The starting design was a 90-residue helical minibinder that lay with its second and third helices against strands, loops and one helix of its target, a DUF2513 domain-containing protein from Comamonadaceae.

Target sequence: MKRDMDLIRDILFWMEEHEADFPKIPEKSEREIGYHCYLLADAGLIEAAKSTPFEETIPQAIPISLTSRGHDFIDSARSKTVWSTVKSKVATTTGGVSIAIMTELLKEELKRRLGLSGS

Starting binder sequence: SNQETFERIRATVAEADAYVSSVDDGKFRENGYAFIDALNHQMRLFERVAAASDGSPAAEAKLRKINNFLEFILRKLLDFIAAYEAHMRQ

Computed backbone of the complex, before any changes:
């Protein structure tokens, strides 16, 4: 199953607004959402129960709560313009990056837009 | 009631925990404990919300949502156990 960075962002925003429910994202299956929750937990953005069913071939997780890093990612990814800019740069340069590197790129773009020098 | 539902869930989780702990298979226990940790986290949330409840319809709706998520997780755990048991019969 391919990593979907838009789905990752949607799950995090959903978790910001919901405390006790499995994410419900339009046109996304429970299986897709579970895999991306596993990726988010592996990247340290959420606490989750890694909950791969016995016969399931892809990793699954049940999301529990956002971590401090998860909140930071949400804040950096909140602007649709920042998000689109960074995604476009990634697509034209490398074709993809890890969640950790995506987080760094979002922070750098946000700093540039706020007029903060290159840090 | 939400409290009666919660007590049934808690009892079932305790039984599942005892079973998972009894199985001599480290990989199985690790996976089972991941579900149980999530259940314990959500059961603590239920207890905190119930203790702070004013009994209003909004408070009862919140407790019902927590119970619904507990049942979702518990169903996943019970399905995981059942699949493991079916595999071991082969």
């Amino acid at each position: 199953m391919k990593r979907d960075m838009d789905l990752i962002r949607d799950i995090l925003f959903w978790m910001e607004e919901h405390e006790a429910d499995f994410p419900k994202i339009p046109e996304k299956s429970e299986r897709e959402i579970g895999y991306h929750c596993y990726l988010l937990a592996d990247a340290g953005l959420i606490e989750a129960a890694k909950s791969t069913p016995f016969e399931e071939t892809i990793p699954q997780a049940i999301p529990i709560s956002l971590t401090s890093r998860g909140h930071d990612f949400i804040d950096s990814a909140r602007s649709k313009t920042v998000w689109s800019t960074v995604k476009s740069k990634v697509a034209t340069t490398t074709g993809g990056v890890s969640i950790a590197i995506m987080t760094e790129l979002l922070k750098e773009e946000l700093k540039r837009r706020l007029g903060l020098s290159g840090s | 009631s939400n409290q009666e539902t919660f007590e049934r869930i808690r009892a079932t989780v305790a039984e599942a925990d005892a079973y998972v702990s009894s199985v001599d298979d480290g990989k199985f226990r690790e996976n089972g404990y991941a579900f149980i940790d999530a259940l314990n986290h959500q059961m603590r949330l239920f207890e905190r919300v119930a203790a702070a409840s004013d009994g209003s319809p909004a408070a009862e709706a919140k407790l019902r949502k927590i119970n619904n998520f507990l049942e979702f997780i518990l169903r996943k755990l019970l399905d995981f156990i059942a699949a493991y048991e079916a595999h071991m019969r082969q």

From helix 2, binder F35 rested on target S51 and I62, H41 on target I64, and L45 on target E19. Along helix 3, F69, F72 and I73 gathered around target I62, K76 paired with target E30, and F80, A83 and H87 met target F54. All structures and binding outcomes here are predictions, unsupported by any affinity measurement. Each mutant was built on, and compared with, the best design up to that point, called the parent.

The first substitution, F35L, replaced the binder ring lying against target S51 and I62. Predicted affinity increased greatly, and this mutant became the parent. Leucine kept only the S51 contact, while binder F69 gained one with target I64. The smaller side chain may have let helix 3 settle more favorably.

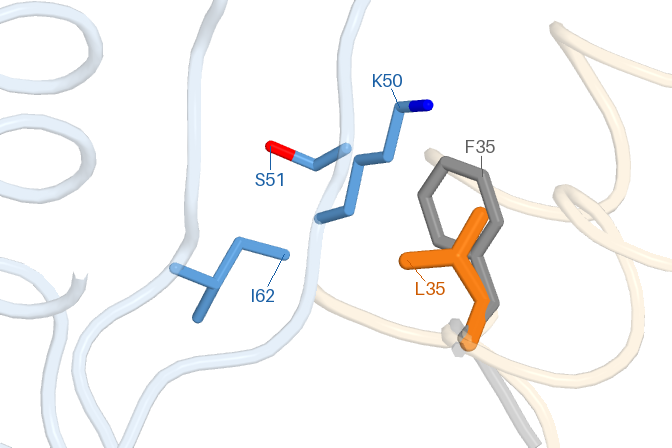
F35L beside target K50, S51 and I62, with the old side chain gray, the new one orange and target residues blue. Here and below, any dashes link polar atoms that lie close in one sampled model; the text counts only contacts that most of the models share.

A34G and L35G together removed a methyl group grazing target A49 and K50 and the leucine resting on target S51. Computed binding went down. Both glycines made only marginal contact, and binder F72 lost its contact with target E30. Reduced packing and glycine's poor helix propensity could both have contributed.

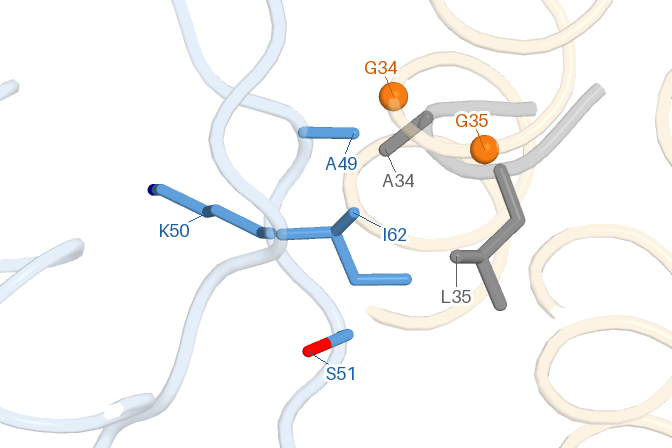
A34G and L35G with target A49, K50, S51 and I62.

F72Y added a hydroxyl to the ring contacting target F22, E30 and I62. Predicted affinity was essentially unchanged, and the parent was retained. Tyrosine preserved those contacts and hydrogen-bonded to E30, a gain perhaps offset by the cost of removing water from polar groups.

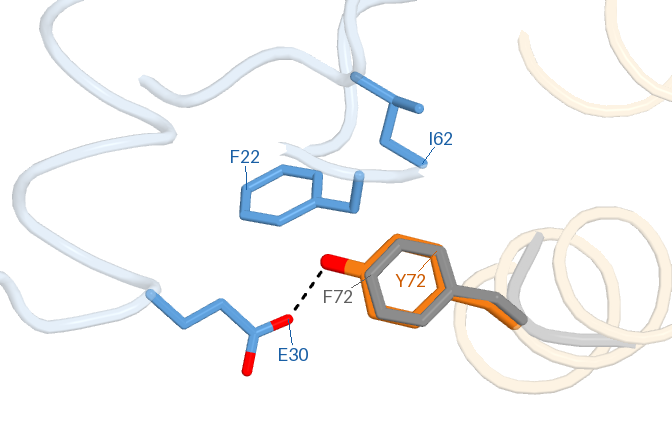
F72Y with target F22, E30 and I62.

In K65V, valine replaced a lysine that just reached target A20. The modelled interface was about as good as before, so lysine stayed. Valine only brushed target E19 and A20, consistent with a peripheral position.

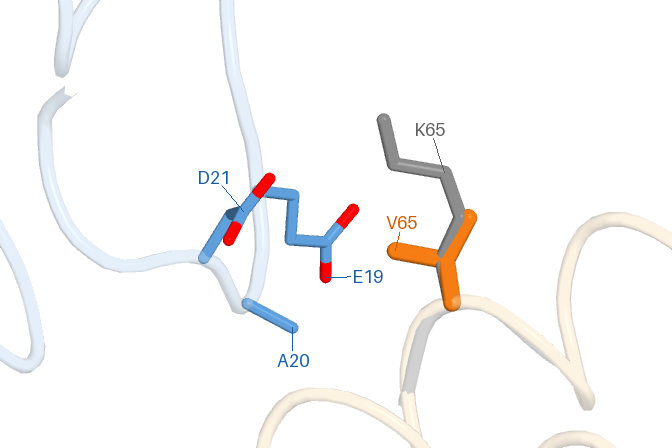
K65V near target E19, A20 and D21.

The next mutant combined N31E, at a residue without a steady target partner, and H87K, at a histidine lying on target F54. The pair was predicted to diminish binding. Lysine retained the F54 contact and formed a salt bridge with target E55, while glutamate skimmed target K50. The contacts did not explain the decline, and neither substitution was tested alone.

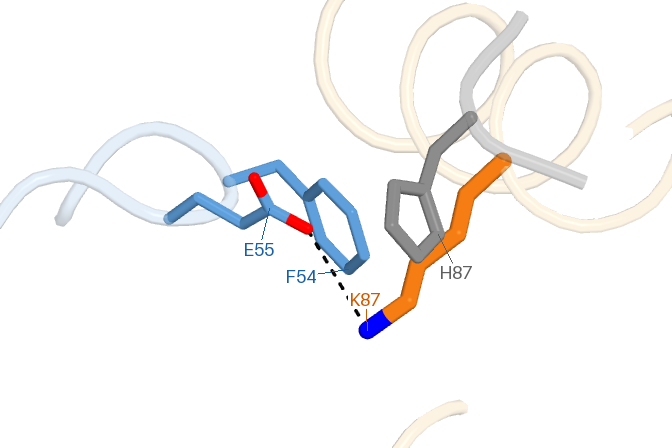
H87K with target F54 and E55.

K76N shortened and neutralized a lysine that formed a salt bridge with target E30 and lay against target I62. Predicted affinity decreased sharply. Asparagine still met I62, but the salt bridge disappeared, as did the contact between binder F72 and target E30. Lysine's reach and charge probably secured this part of the interface.

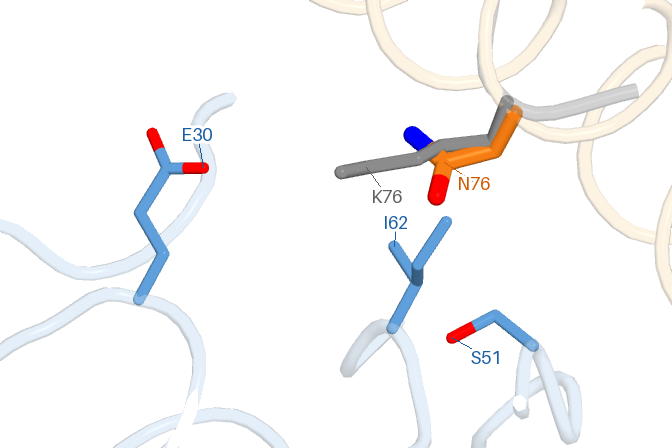
K76N with target E30, S51 and I62.

A34L and L35R enlarged both the alanine near target A49 and K50 and the leucine on target S51. Computed binding went down steeply. Arginine contacted target K50 and S51 and hydrogen-bonded to the target backbone at K50 and T52, while binder L34 scarcely reached K50. Confining a positive charge beside a lysine may have cost more than those bonds returned, although A34L could share responsibility.

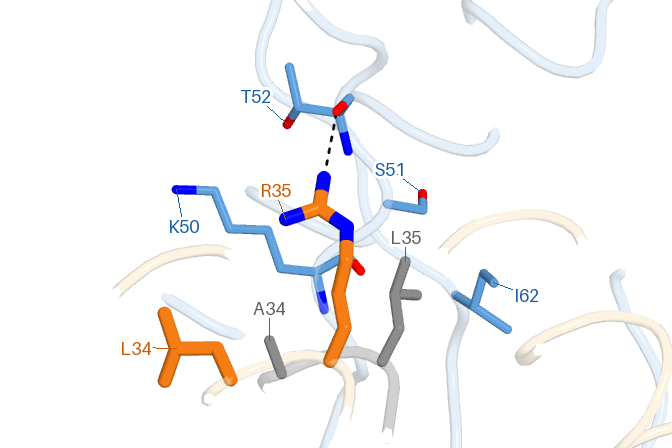
A34L and L35R with target K50, S51, T52 and I62.

F69L exchanged the aromatic ring spanning target A20, D21, F22, I62 and I64 for a smaller, branched side chain. The modelled interface deteriorated severely. The mutant could not be placed reliably, so its contacts were unknown. The broad ring was probably needed to bridge the target's loop and strand.

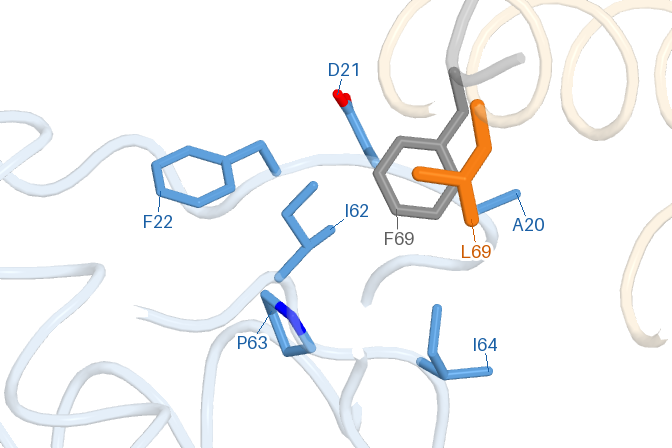
F69L with target A20, D21, F22, I62, P63 and I64.

H41R and K62R were introduced together, replacing a histidine against target I64 and a lysine paired with target E19. Predicted affinity was higher, and both entered the parent. Binder R62 maintained the salt bridge, whereas R41 only grazed I64. Arginine's guanidinium group may have engaged the glutamate better, but the two effects were not separated.

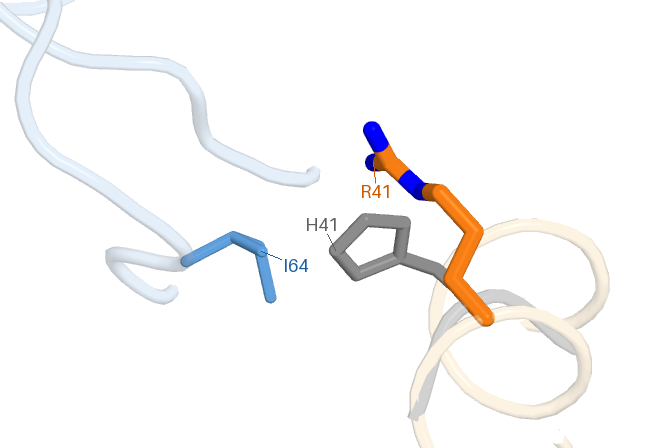
H41R beside target I64.

R41M then put an uncharged side chain in place of the arginine at the edge of target I64. Computed binding held steady, and arginine was kept. Methionine touched I64 just as lightly, suggesting that charge mattered little here.

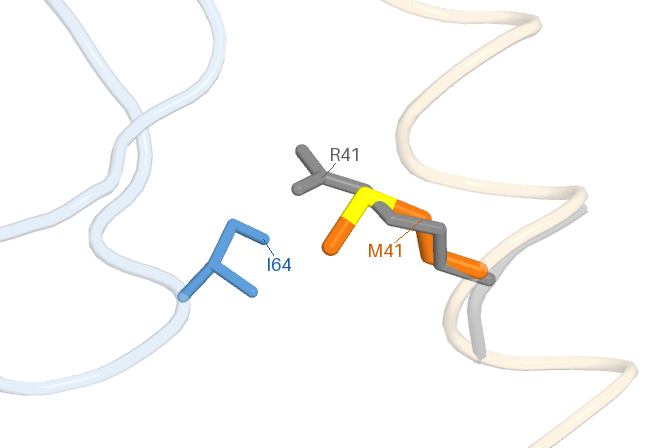
R41M beside target I64.

Another mutant paired A38I, at an alanine brushing target A49 and I64, with H87R, at the histidine that contacted target F54 and hydrogen-bonded to target E55. Predicted affinity was much lower. Yet isoleucine sat more fully on A49 and I64, arginine kept F54 and formed a salt bridge with E55, and binder N31 gained a hydrogen bond to target K50. These added contacts left the loss unexplained; crowding at binder position 38 or removal of the histidine ring might have contributed.

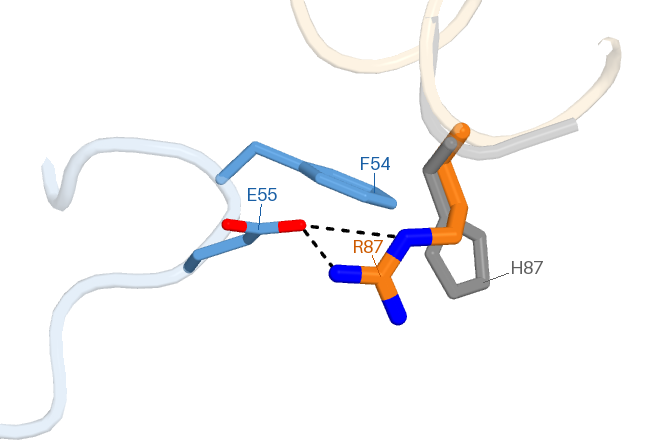
H87R with target F54 and E55.

Y84F removed the hydroxyl from a tyrosine resting against target F54. Little change in binding was predicted, and the parent stood. Phenylalanine made the same contact, which suggested that the ring alone was sufficient.

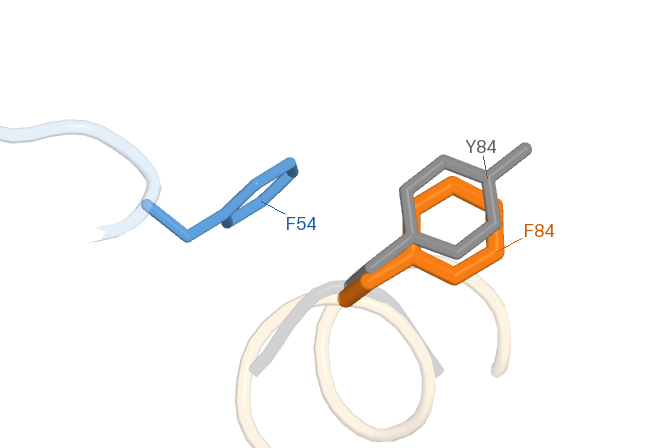
Y84F beside target F54.

F80Y added a hydroxyl to another binder ring on target F54. It was predicted to boost binding and was carried forward. Tyrosine covered target P53 as well as F54, and binder N31 acquired a hydrogen bond to target K50. Wider coverage of this loop, perhaps with a small shift of the binder, plausibly accounted for the gain.

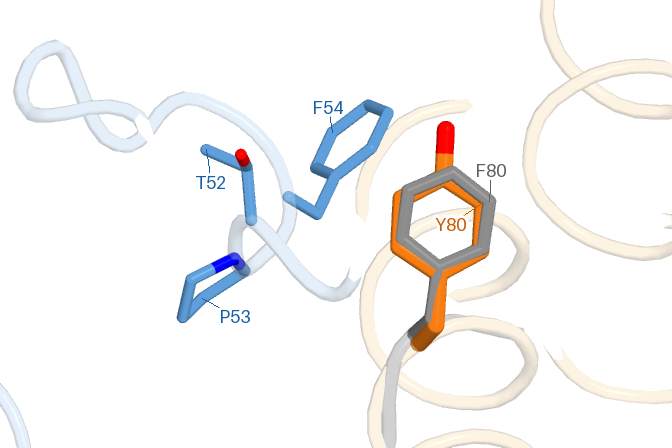
F80Y with target T52, P53 and F54.

E85Q neutralized a glutamate that had no persistent contact with the target. Predicted affinity stayed level, and the substitution was not adopted. Glutamine likewise found no partner, as expected outside the interface.

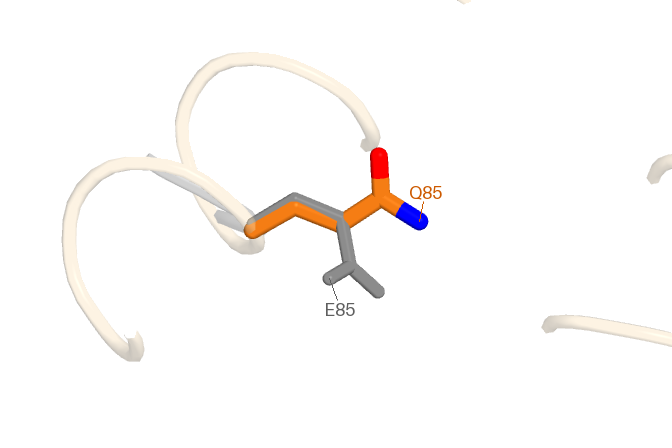
E85Q, with no target residue close enough to be drawn.

With Q42I, a hydrophobic residue replaced a glutamine lightly touching target A20 and I64. Computed binding hardly moved, leaving the parent in place. Isoleucine merely skirted I64 and presumably buried too little surface to matter.

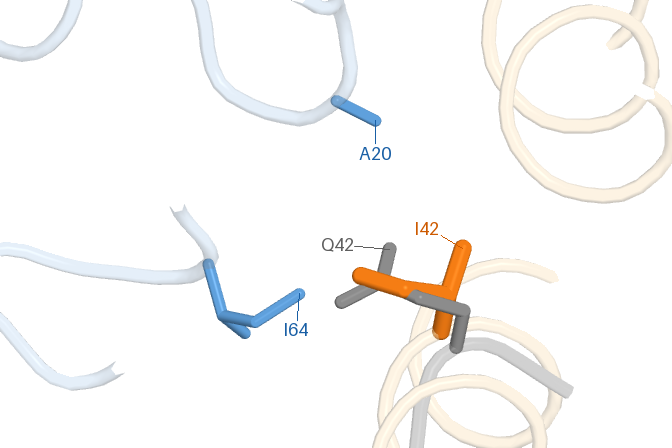
Q42I near target A20 and I64.

L45E and I73H made two hydrophobic positions polar, the first close to target E19 and the second seated on target I62. Together they were predicted to diminish binding greatly. No dependable bound arrangement emerged. Repulsion between the glutamates and loss of nonpolar contact with I62 were both plausible causes, but could not be distinguished.

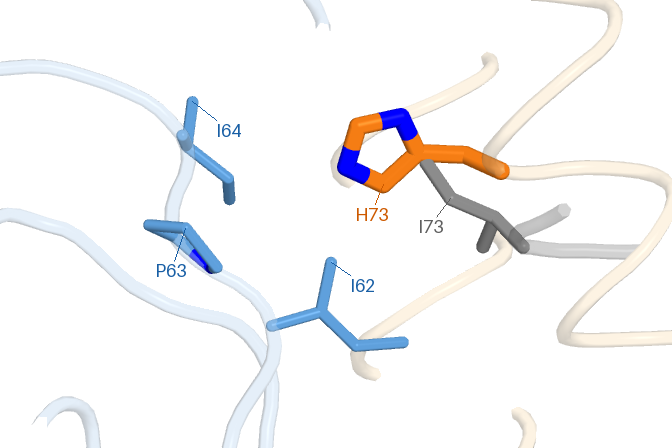
I73H with target I62, P63 and I64.

A83G and Y84F trimmed two side chains that both contacted target F54. Predicted affinity was comparable to that of the parent, which was retained. Phenylalanine stayed against F54, while glycine hardly reached it. Because Y84F alone had also been neutral, the alanine methyl group appeared dispensable.

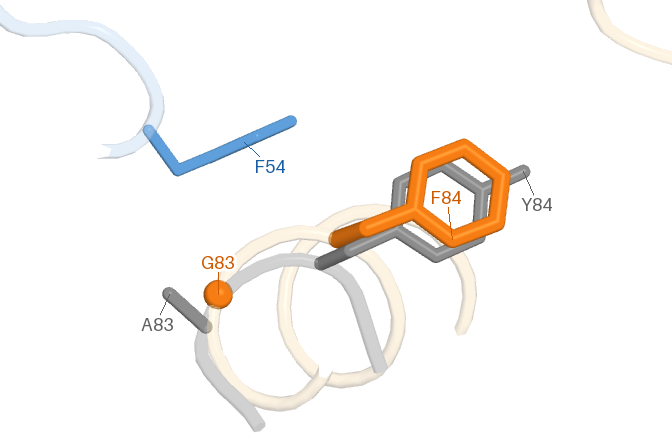
A83G and Y84F beside target F54.

R41Q replaced the arginine that, in this parent, loosely bordered target E47, I64 and S65. The modelled interface neither improved nor deteriorated appreciably, and arginine remained. Glutamine kept a faint contact with I64, and binder F69 lost its contact with target F22. Tolerance of both glutamine and methionine implied that binder position 41 did not specifically need arginine.

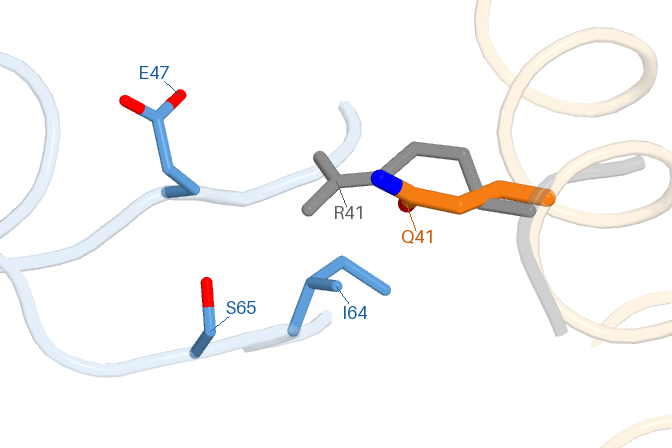
R41Q with target E47, I64 and S65.

The best design overall carried F35L, H41R, K62R and F80Y. Its predicted affinity was far higher than that of the starting design, and its interface was modelled with confidence.

Final binder sequence: SNQETFERIRATVAEADAYVSSVDDGKFRENGYALIDALNRQMRLFERVAAASDGSPAAEARLRKINNFLEFILRKLLDYIAAYEAHMRQ

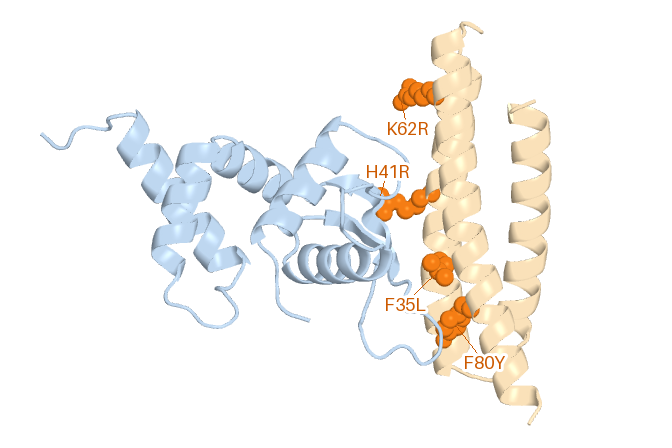
The final complex, with the target pale blue, the binder pale orange and side chains that differ from the start shown as orange spheres.

Against this target, the predictions favored an interface carried mainly by helix 3 across two hydrophobic patches. At the first, around target F22, I62 and I64, they favored a large aromatic ring at binder position 69, accepted phenylalanine or tyrosine at 72, and were consistent with a need for nonpolar I73. At the second, target P53 and F54, they preferred tyrosine at binder position 80, accompanied by either tested ring at 84 and histidine at 87. Long, positively charged side chains complemented the nearby acids, binder K76 pairing with target E30 and binder R62 with target E19. On helix 2, a medium-sized aliphatic residue, L35, best suited target S51, and N31 hydrogen-bonded to target K50. Binder positions 41, 42, 65, 83 and 85 tolerated the substitutions tried.

The clearest things to avoid in the binder, according to the predictions, were shrinking F69, removing the charge and reach of K76, and keeping phenylalanine at 35. Paired substitutions also argued, less directly, against glycines at 34 and 35, leucine at 34 with arginine at 35, polar residues at 45 and 73, glutamate at 31 with lysine at 87, and isoleucine at 38 with arginine at 87. An extra hydrogen bond or salt bridge was not in itself enough to raise predicted affinity.